The target is a GH18 domain-containing protein from Bacteroidota, possibly a single domain of it.

Target sequence: MFPDTFIALNPDKDYKPTSADSVQLYVTQLPSKPYHEIGILYISTKTNRYDAGVVNQNLAILKKVAAKHGADAIIRLDVTDFNIKGVAVSWE

Starting nanobody, numbered sequentially along the chain: QVQLVESGGGLVQPGGRLRLSCAASGFTSNFLAMQWYRQSPGTERELVAAIIVFDGFTDYGDSVKGRFTISRDNAKTTVYLEMNSLKPEDTATYYCSATKSSRTYWGRGTQVTVSS

Here is the predicted structure of the unmutated complex.
């Protein structure tokens, strides 16, 4: 299990944390309400084998990292055998 | 000890081009990501471009998409920023940054000035 990775769009801004349970996930659709991007989320799995349990655990980690940095949602979520990535966003 | 050293800044006319370089040293293993940030006087730092080392995924700030390209040298821990079609609004100190284990390391910056 890799440590979280968050690349801030605006590293000098300090957002209040949200709740991981409330972070919404968007794969192909974008949110219909206004939002702004706050950071890039990335987890490397370094494995060739897909495992749904590992994917679910990594998604839970991604939501925790997103919430820690103030996100309400993750958009453009992309899950592969080797990584999970997305963009953390906050509602306007 | 981790060091990030930027180079390639300077004065250029609008419509011009520059290439910034960032050499990283003092690591025993690779970064997860490398980035360029910029800051103009009176503003906060903003992300210009990021590259994920493992798979080469890149992303860009909206104001530079299509004009700037981030890349890296696979043989060295060096990241580049190719800047084309430069505008006065691109005038800023450009900082190289690297991320490992959710920790961010910063260079000292290089000045880019776009002016007639």
């Amino acid at each position: 299990m890799f440590p979280d990775t968050f690349i801030a769009l605006n590293p000098d801004k300090d957002y209040k944390p949200t709740s991981a349970d409330s972070v919404q996930l968007y794969v192909t659709q974008l949110p219909s309400k206004p939002y702004h991007e706050i950071g890039i989320l990335y987890i490397s799995t370094k494995t060739n084998r897909y495992d749904a349990g590992v994917v679910n655990q990594n998604l839970a980690i991604l939501k925790k990292v997103a919430a820690k940095h103030g996100a309400d949602a993750i958009i453009r979520l992309d899950v592969t055998d080797f990584n999970i990535k997305g963009v953390a966003v906050s509602w306007e | 000890q981790v060091q990030l050293v930027e180079s390639g800044g300077g004065l250029v006319q609008p419509g011009g081009r520059l290439r910034l370089s960032c050499a990283a040293s003092g690591f025993t293993s690779n970064f997860l990501a490398m980035q360029w940030y910029r800051q103009s006087p009176g503003t906060e730092r903003e992300l210009v471009a990021a590259i994920i080392v493992f798979d080469g995924f890149t992303d860009y700030g909206d104001s530079v998409k299509g004009r700037f390209t981030i890349s890296r040298d696979n043989a060295k821990t060096t990241v580049y920023l190719e800047m084309n079609s430069l505008k006065p609004e691109d005038t800023a100190t450009y900082y190289c940054s690297a991320t490992k284990s959710s920790r961010t390391y910063w260079g000292r910056g290089t000045q880019v000035t776009v002016s007639s």

All structures here are models, and every effect on binding was computed rather than measured.

The first trial was Q35N+S102T. The binder's Q35, in CDR1, lay against target I7, and S102, in CDR3, hydrogen-bonded to target D4. The pair was predicted to be neutral, and the starting sequence remained the working design. N35 only grazed I7 and T102 found no lasting partner, while binder L32 picked up target P3. Either the weakened contacts mattered little or the new one offset them.

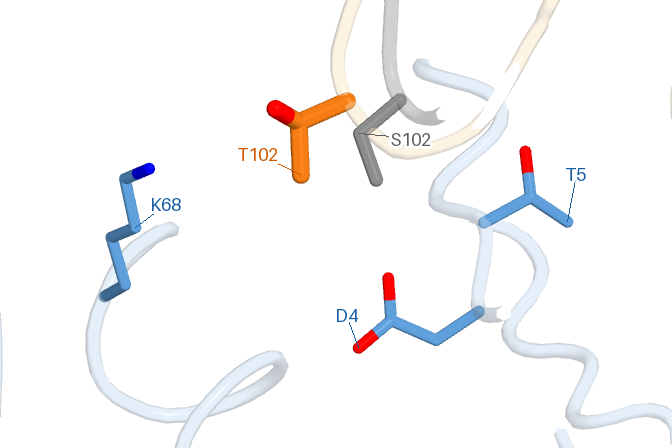
S102T is shown with target D4, T5 and K68, with the old side chain in gray, the new one in orange and target residues in blue. Each close-up shows one of several predicted models, with close polar atoms joined by dashes; the text counts only contacts that most of the models share.

Trial 2 made the CDR2 swap A50S, at an alanine resting on target I7. The variant scored far below the working design. S50 still met I7, so the cost probably came from pressing a hydroxyl against a hydrocarbon side chain that cannot hydrogen-bond to it.

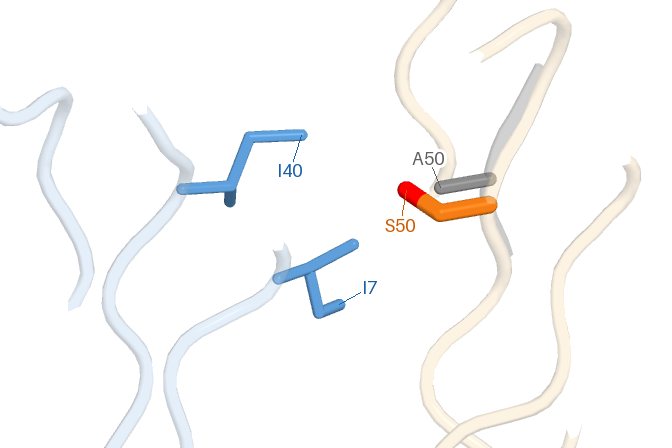
A50S is shown with target I7 and I40.

In trial 3, F57W replaced a CDR2 ring that leaned on target K85. Predicted binding hardly moved, and the swap was not kept. W57 held K85 and also reached target I40, which suggests room for a larger ring but little reward for filling it.

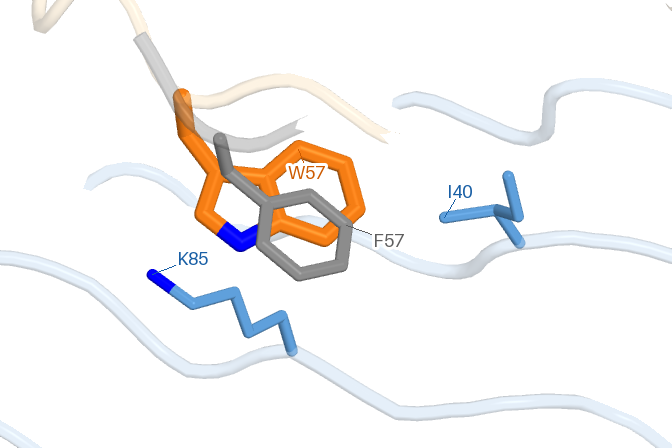
F57W is shown with target I40 and K85.

Trial 4 tested L32Q in CDR1, where the leucine only brushed target T5. It outperformed the starting sequence in silico and became the working design. Q32 lay against target P3 and hydrogen-bonded to the backbone of D4, while binder F54 and F57 gained contact with target S44 and Y42, respectively. An amide can pair with exposed backbone as leucine cannot, which probably explains the gain.

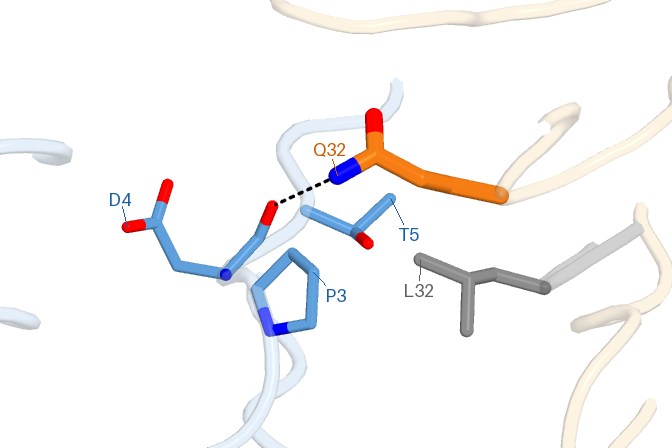
L32Q is shown with target P3, D4 and T5.

F54I followed in trial 5, at a CDR2 phenylalanine that touched target F2, S44 and K46. The variant scored level with the working design and was set aside. I54 retained only S44, so the ring's other contacts apparently contributed little.

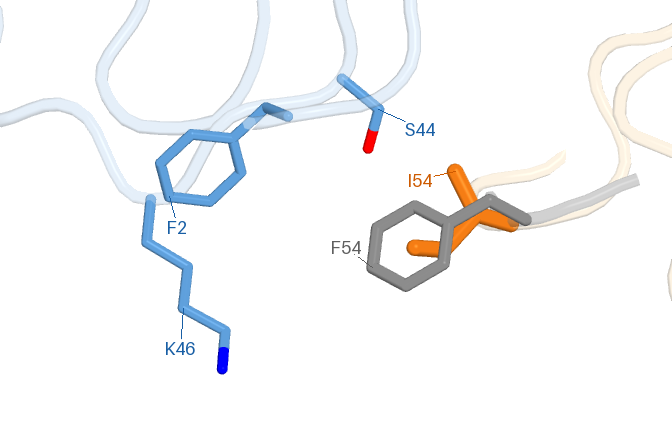
F54I is shown with target F2, S44 and K46.

Trial 6 enlarged the same ring with F54W, again starting from contacts with target F2, S44 and K46. This was predicted to be neutral, and F54 stayed. The tryptophan met only F2, hinting that no particular contact at this position was essential.

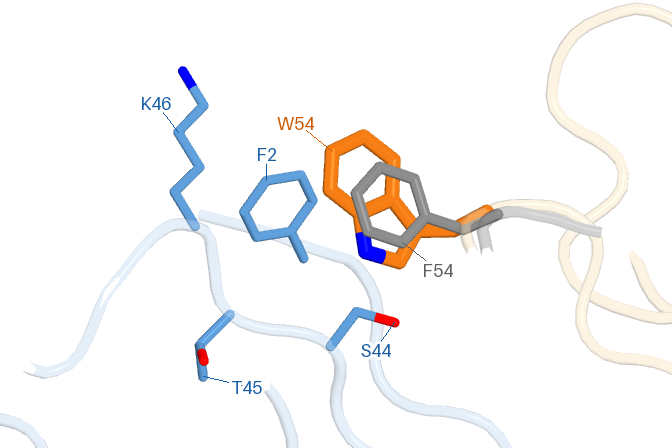
F54W is shown with target F2, S44, T45 and K46.

Trial 7 combined Q35E+D55W. Binder Q35 sat against target I7, and D55, in CDR2, both touched and hydrogen-bonded to target Y42. By the model, the variant was far less likely to bind. It could not be placed reliably on the target, so its contacts are unknown. A charge beside nonpolar I7 and a bulky ring in place of a hydrogen-bond acceptor are both plausible causes, and this trial cannot separate them.

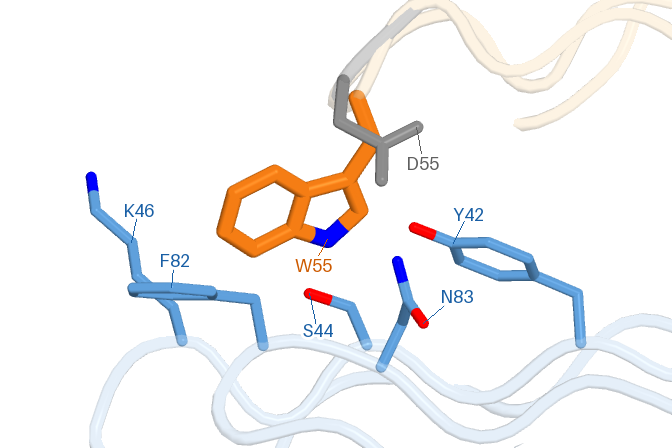
D55W, with the variant laid onto the earlier design's pose, is shown with target Y42, S44, K46, F82 and N83.

In trial 8, F54E put an acid in place of the ring touching target F2, S44 and K46. The variant scored about the same as the working design, which stood. E54 hydrogen-bonded to S44 and lay along K46, while binder F57 lost target Y42. Tolerance of both charged and hydrophobic side chains suggests that position 54 is partly exposed to solvent.

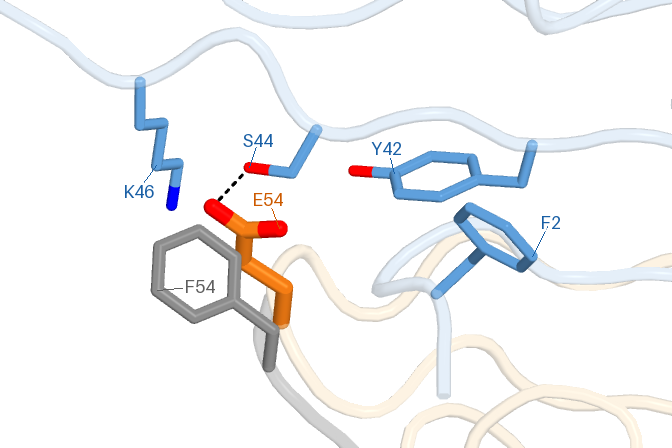
F54E is shown with target F2, Y42, S44 and K46.

Trial 9 paired F54Y+D59E in CDR2, where F54 met target F2, S44 and K46, and D59 rested on target I40. The model saw no real change in binding, and neither swap was kept. Y54 touched S44 alone and E59 stayed on I40, so the longer acid seemed to do the same job as the shorter one.

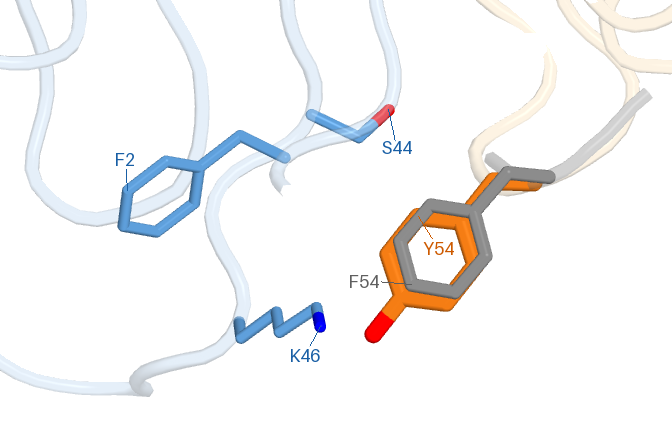
F54Y is shown with target F2, S44 and K46.

Trial 10 introduced T99L at a CDR3 threonine with no consistent target contact. It was predicted to be neutral and was not carried forward. L99 reached target T5, and binder Q32 gained a hydrogen bond to that same residue. The contacts do not explain why these additions brought no benefit.

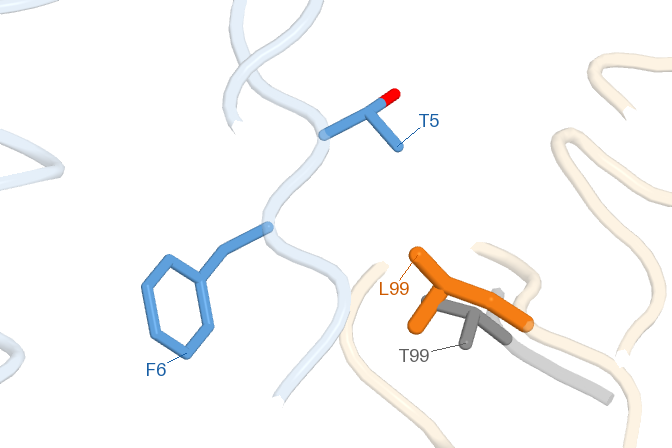
T99L is shown with target T5 and F6.

In trial 11, D55F alone replaced the aspartate that touched and hydrogen-bonded to target Y42. The swap was predicted to diminish binding sharply. F55 lay against target S44 and F82 instead. Binder F54 lost S44, and F57 lost target K85 while gaining N83. Removing the hydrogen bond and displacing neighbors probably cost more than the ring returned, which also makes D55W a credible contributor to the result of trial 7.

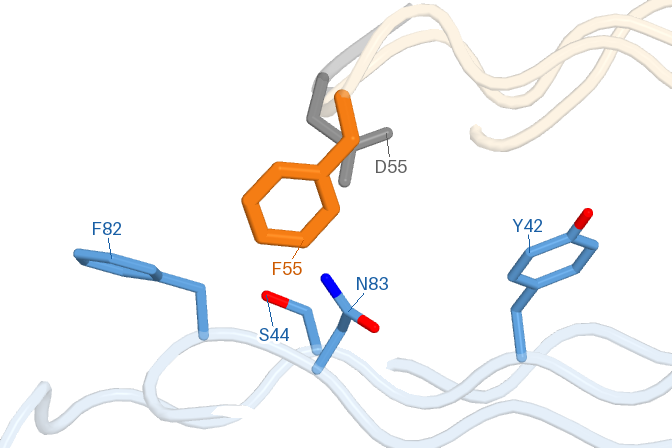
D55F is shown with target Y42, S44, F82 and N83.

Trial 12 made two CDR2 residues smaller with I52S+F57L. Both had lain against target Y42, and F57 also against target K85. The pair underperformed the working design in silico. S52 still touched Y42, but L57 made only glancing contact with Y42 and K85. Thinner nonpolar cover over the tyrosine is a likely reason, though neither swap can be singled out.

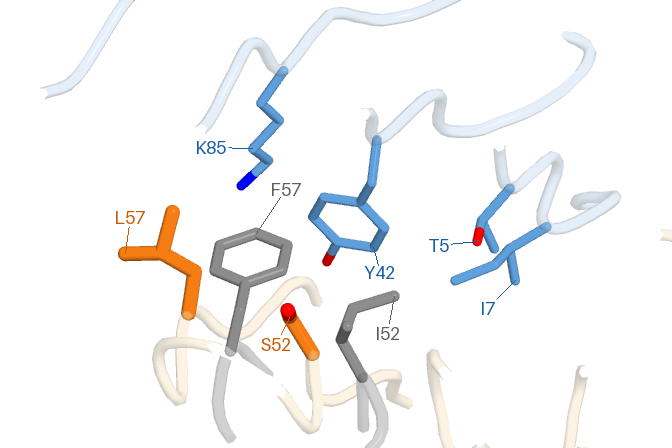
I52S+F57L is shown with target T5, I7, Y42 and K85.

Trial 13 joined F54W+S102H. F54 touched target F2, S44 and K46, while S102, in the working design, merely skimmed target K68. The combination was predicted to be beneficial and became the working design, with Q32 retained. H102 lay against target F2 and D4 and hydrogen-bonded to D4, whereas W54 only brushed target Y42 and S44. Since F54W alone had been neutral, the histidine probably supplied the gain by offering a ring and a hydrogen-bond donor together. It was not tested without W54, so the two may cooperate.

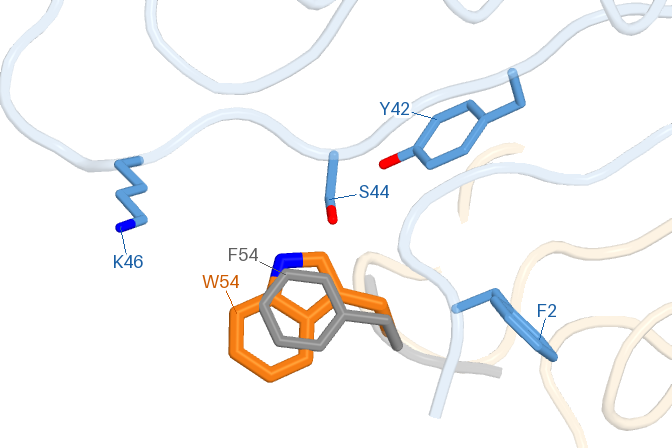
F54W is shown with target F2, Y42, S44 and K46.

Trial 14 tested A33V in CDR1, where the alanine sat against target I7. The variant scored far below the working design. V33 still touched I7, but the binder shifted. Its A50 lost I7, and in the framework E44 lost its salt bridge to target K13 and R45 its packing against target D12. Binder Q32 and I52 found target Y42 and K85, respectively, while D55 came near the like-charged target D78. The branched valine probably did not fit the space beside I7 and pushed the whole interface out of position.

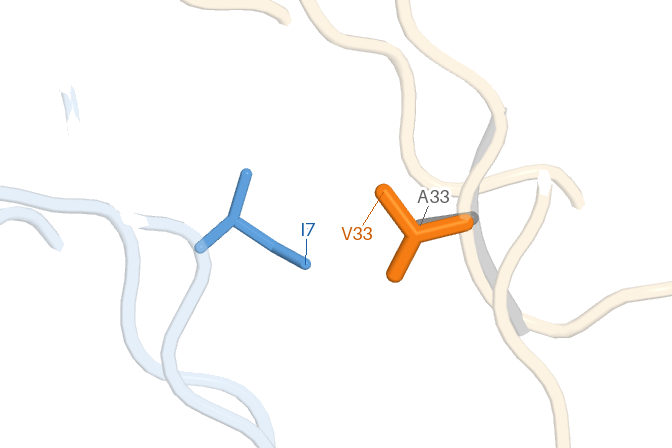
A33V is shown with target I7, with the old binder laid onto the new pose.

In trial 15, I52V removed one carbon from the side chain resting on target Y42. This was predicted to be deleterious. V52 kept the contact, but presumably covered the ring less fully. Together with trial 12, the result suggests that position 52 needs the reach of isoleucine.

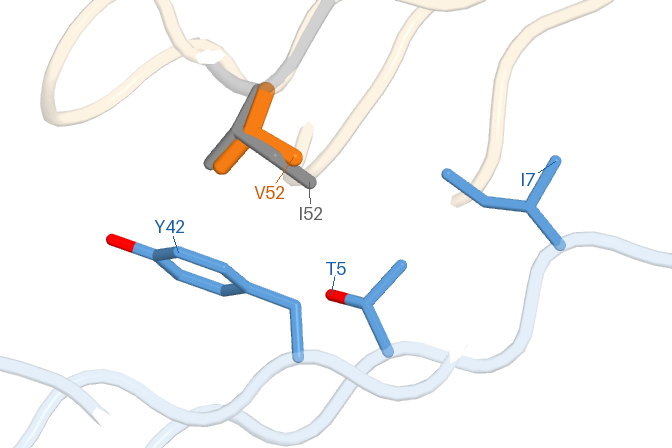
I52V is shown with target T5, I7 and Y42.

Trial 16 combined A33Q+H102Y. A33 touched target I7, and H102 lay against target F2 and D4, hydrogen-bonding to the latter. The variant was less likely to bind, by the model. Q33 bonded to the backbone of target F6 instead of resting on I7, and Y102 moved to target M1. Binder Q35 lost I7, D55 lost a hydrogen bond to target N83, and binder D62 approached the like-charged target E37. Disturbed packing around I7 and the missing D4 bond could each have contributed.

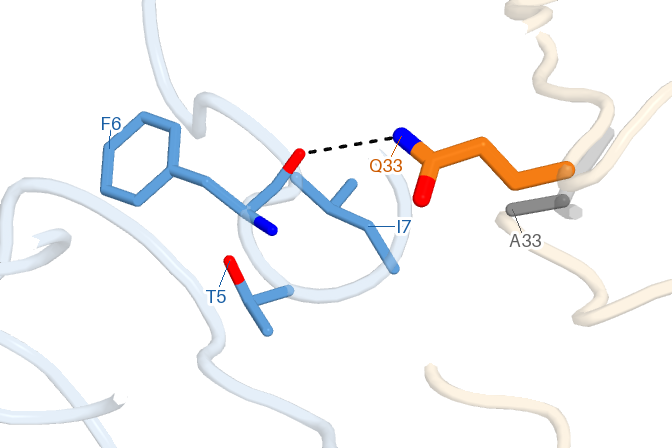
A33Q is shown with target T5, F6 and I7.

Trial 17 made N30S+H102S, changing a CDR1 asparagine with no regular target partner and the histidine that engaged target F2 and D4. It underperformed the working design in silico. S30 also stayed clear of the target, and S102 went back to skimming target K68, although binder W54 gained F2. Because position 30 made no stable contact either way, losing the histidine is the likelier cause.

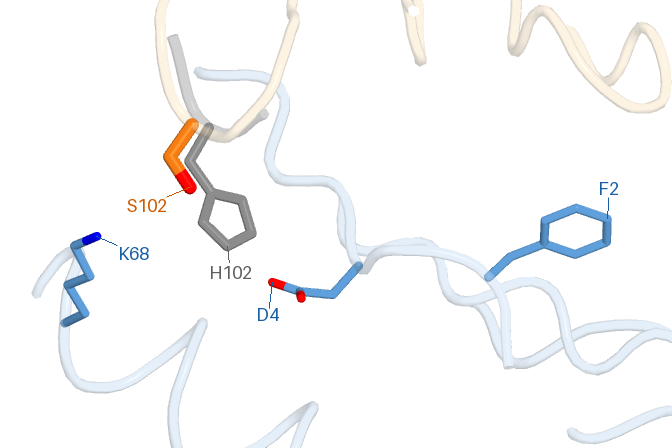
H102S is shown with target F2, D4 and K68.

Trial 18 tested N30E+H102F, again at the unengaged N30 and the histidine touching target F2 and hydrogen-bonded to D4. The pair was predicted to diminish binding greatly. E30 found no stable partner, and F102 touched D4 but lost both the hydrogen bond and F2. A nonpolar ring is probably a poor neighbor for that carboxylate, though an effect of the added charge at position 30 cannot be excluded.

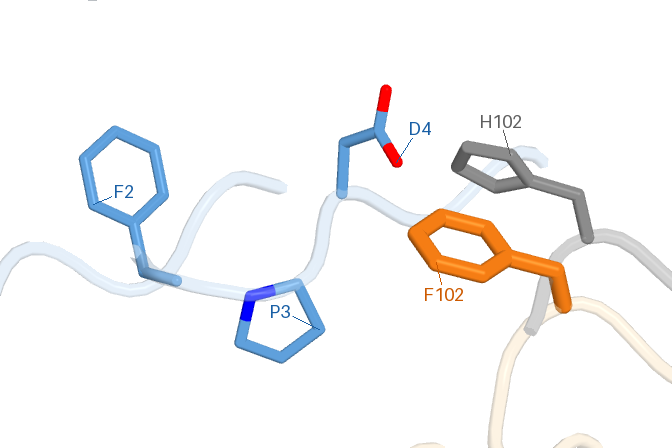
H102F is shown with target F2, P3 and D4.

The best design overall came from trial 13 and carried L32Q+F54W+S102H. It scored far above the starting nanobody, and its interface was predicted with confidence.

Final sequence: QVQLVESGGGLVQPGGRLRLSCAASGFTSNFQAMQWYRQSPGTERELVAAIIVWDGFTDYGDSVKGRFTISRDNAKTTVYLEMNSLKPEDTATYYCSATKSHRTYWGRGTQVTVSS

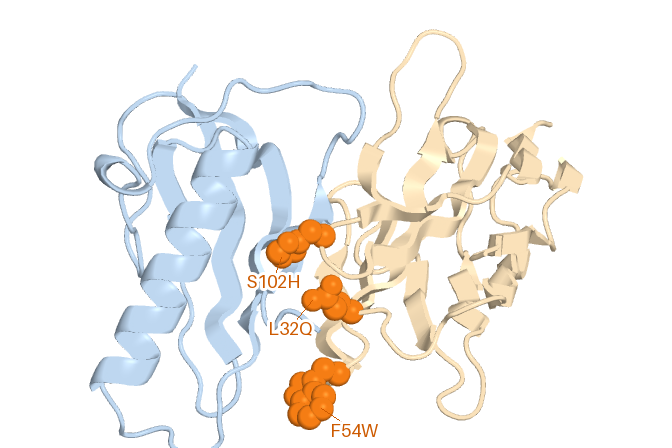
The whole final complex is shown with the target in pale blue, the binder in pale orange and the side chains that differ from the start as orange spheres.

The predictions favor a binder that fits closely around target I7, with small, nonpolar alanines at positions 33 and 50 and Q35 and L47 alongside. Valine at 33 and serine at 50 each carried a large predicted penalty. Next to this patch, the modelled framework grips target A8 through K13: Y37 hydrogen-bonds to the backbone of A8, L47 pairs backbone to backbone with L9, Y37, R45 and W106 surround P11, and R45 and E44 form salt bridges with D12 and K13. These framework residues were never swapped, so the case for keeping them rests on their contacts alone.

Around target Y42, the predictions favor isoleucine at binder position 52 and aspartate at 55, which hydrogen-bonds to both Y42 and N83. A ring at 57, either phenylalanine or tryptophan, suits target K85. Shortening residue 52 or putting an aromatic at 55 is best avoided. Position 54 accepted aromatic, aliphatic and acidic side chains, and a longer acid at 59 or a leucine at 99 made little difference.

The predicted gains came near the target's N-terminus, at F2 through D4, which appears to reward side chains that can hydrogen-bond as well as pack. Glutamine at binder position 32 bonds to the backbone of F2 and D4, and histidine at 102 touches both residues and bonds to D4, with S101 also against F2. Every variant that gave up this histidine scored lower, though each carried a second swap. The model favors keeping those polar contacts while leaving the tight fit at I7 undisturbed.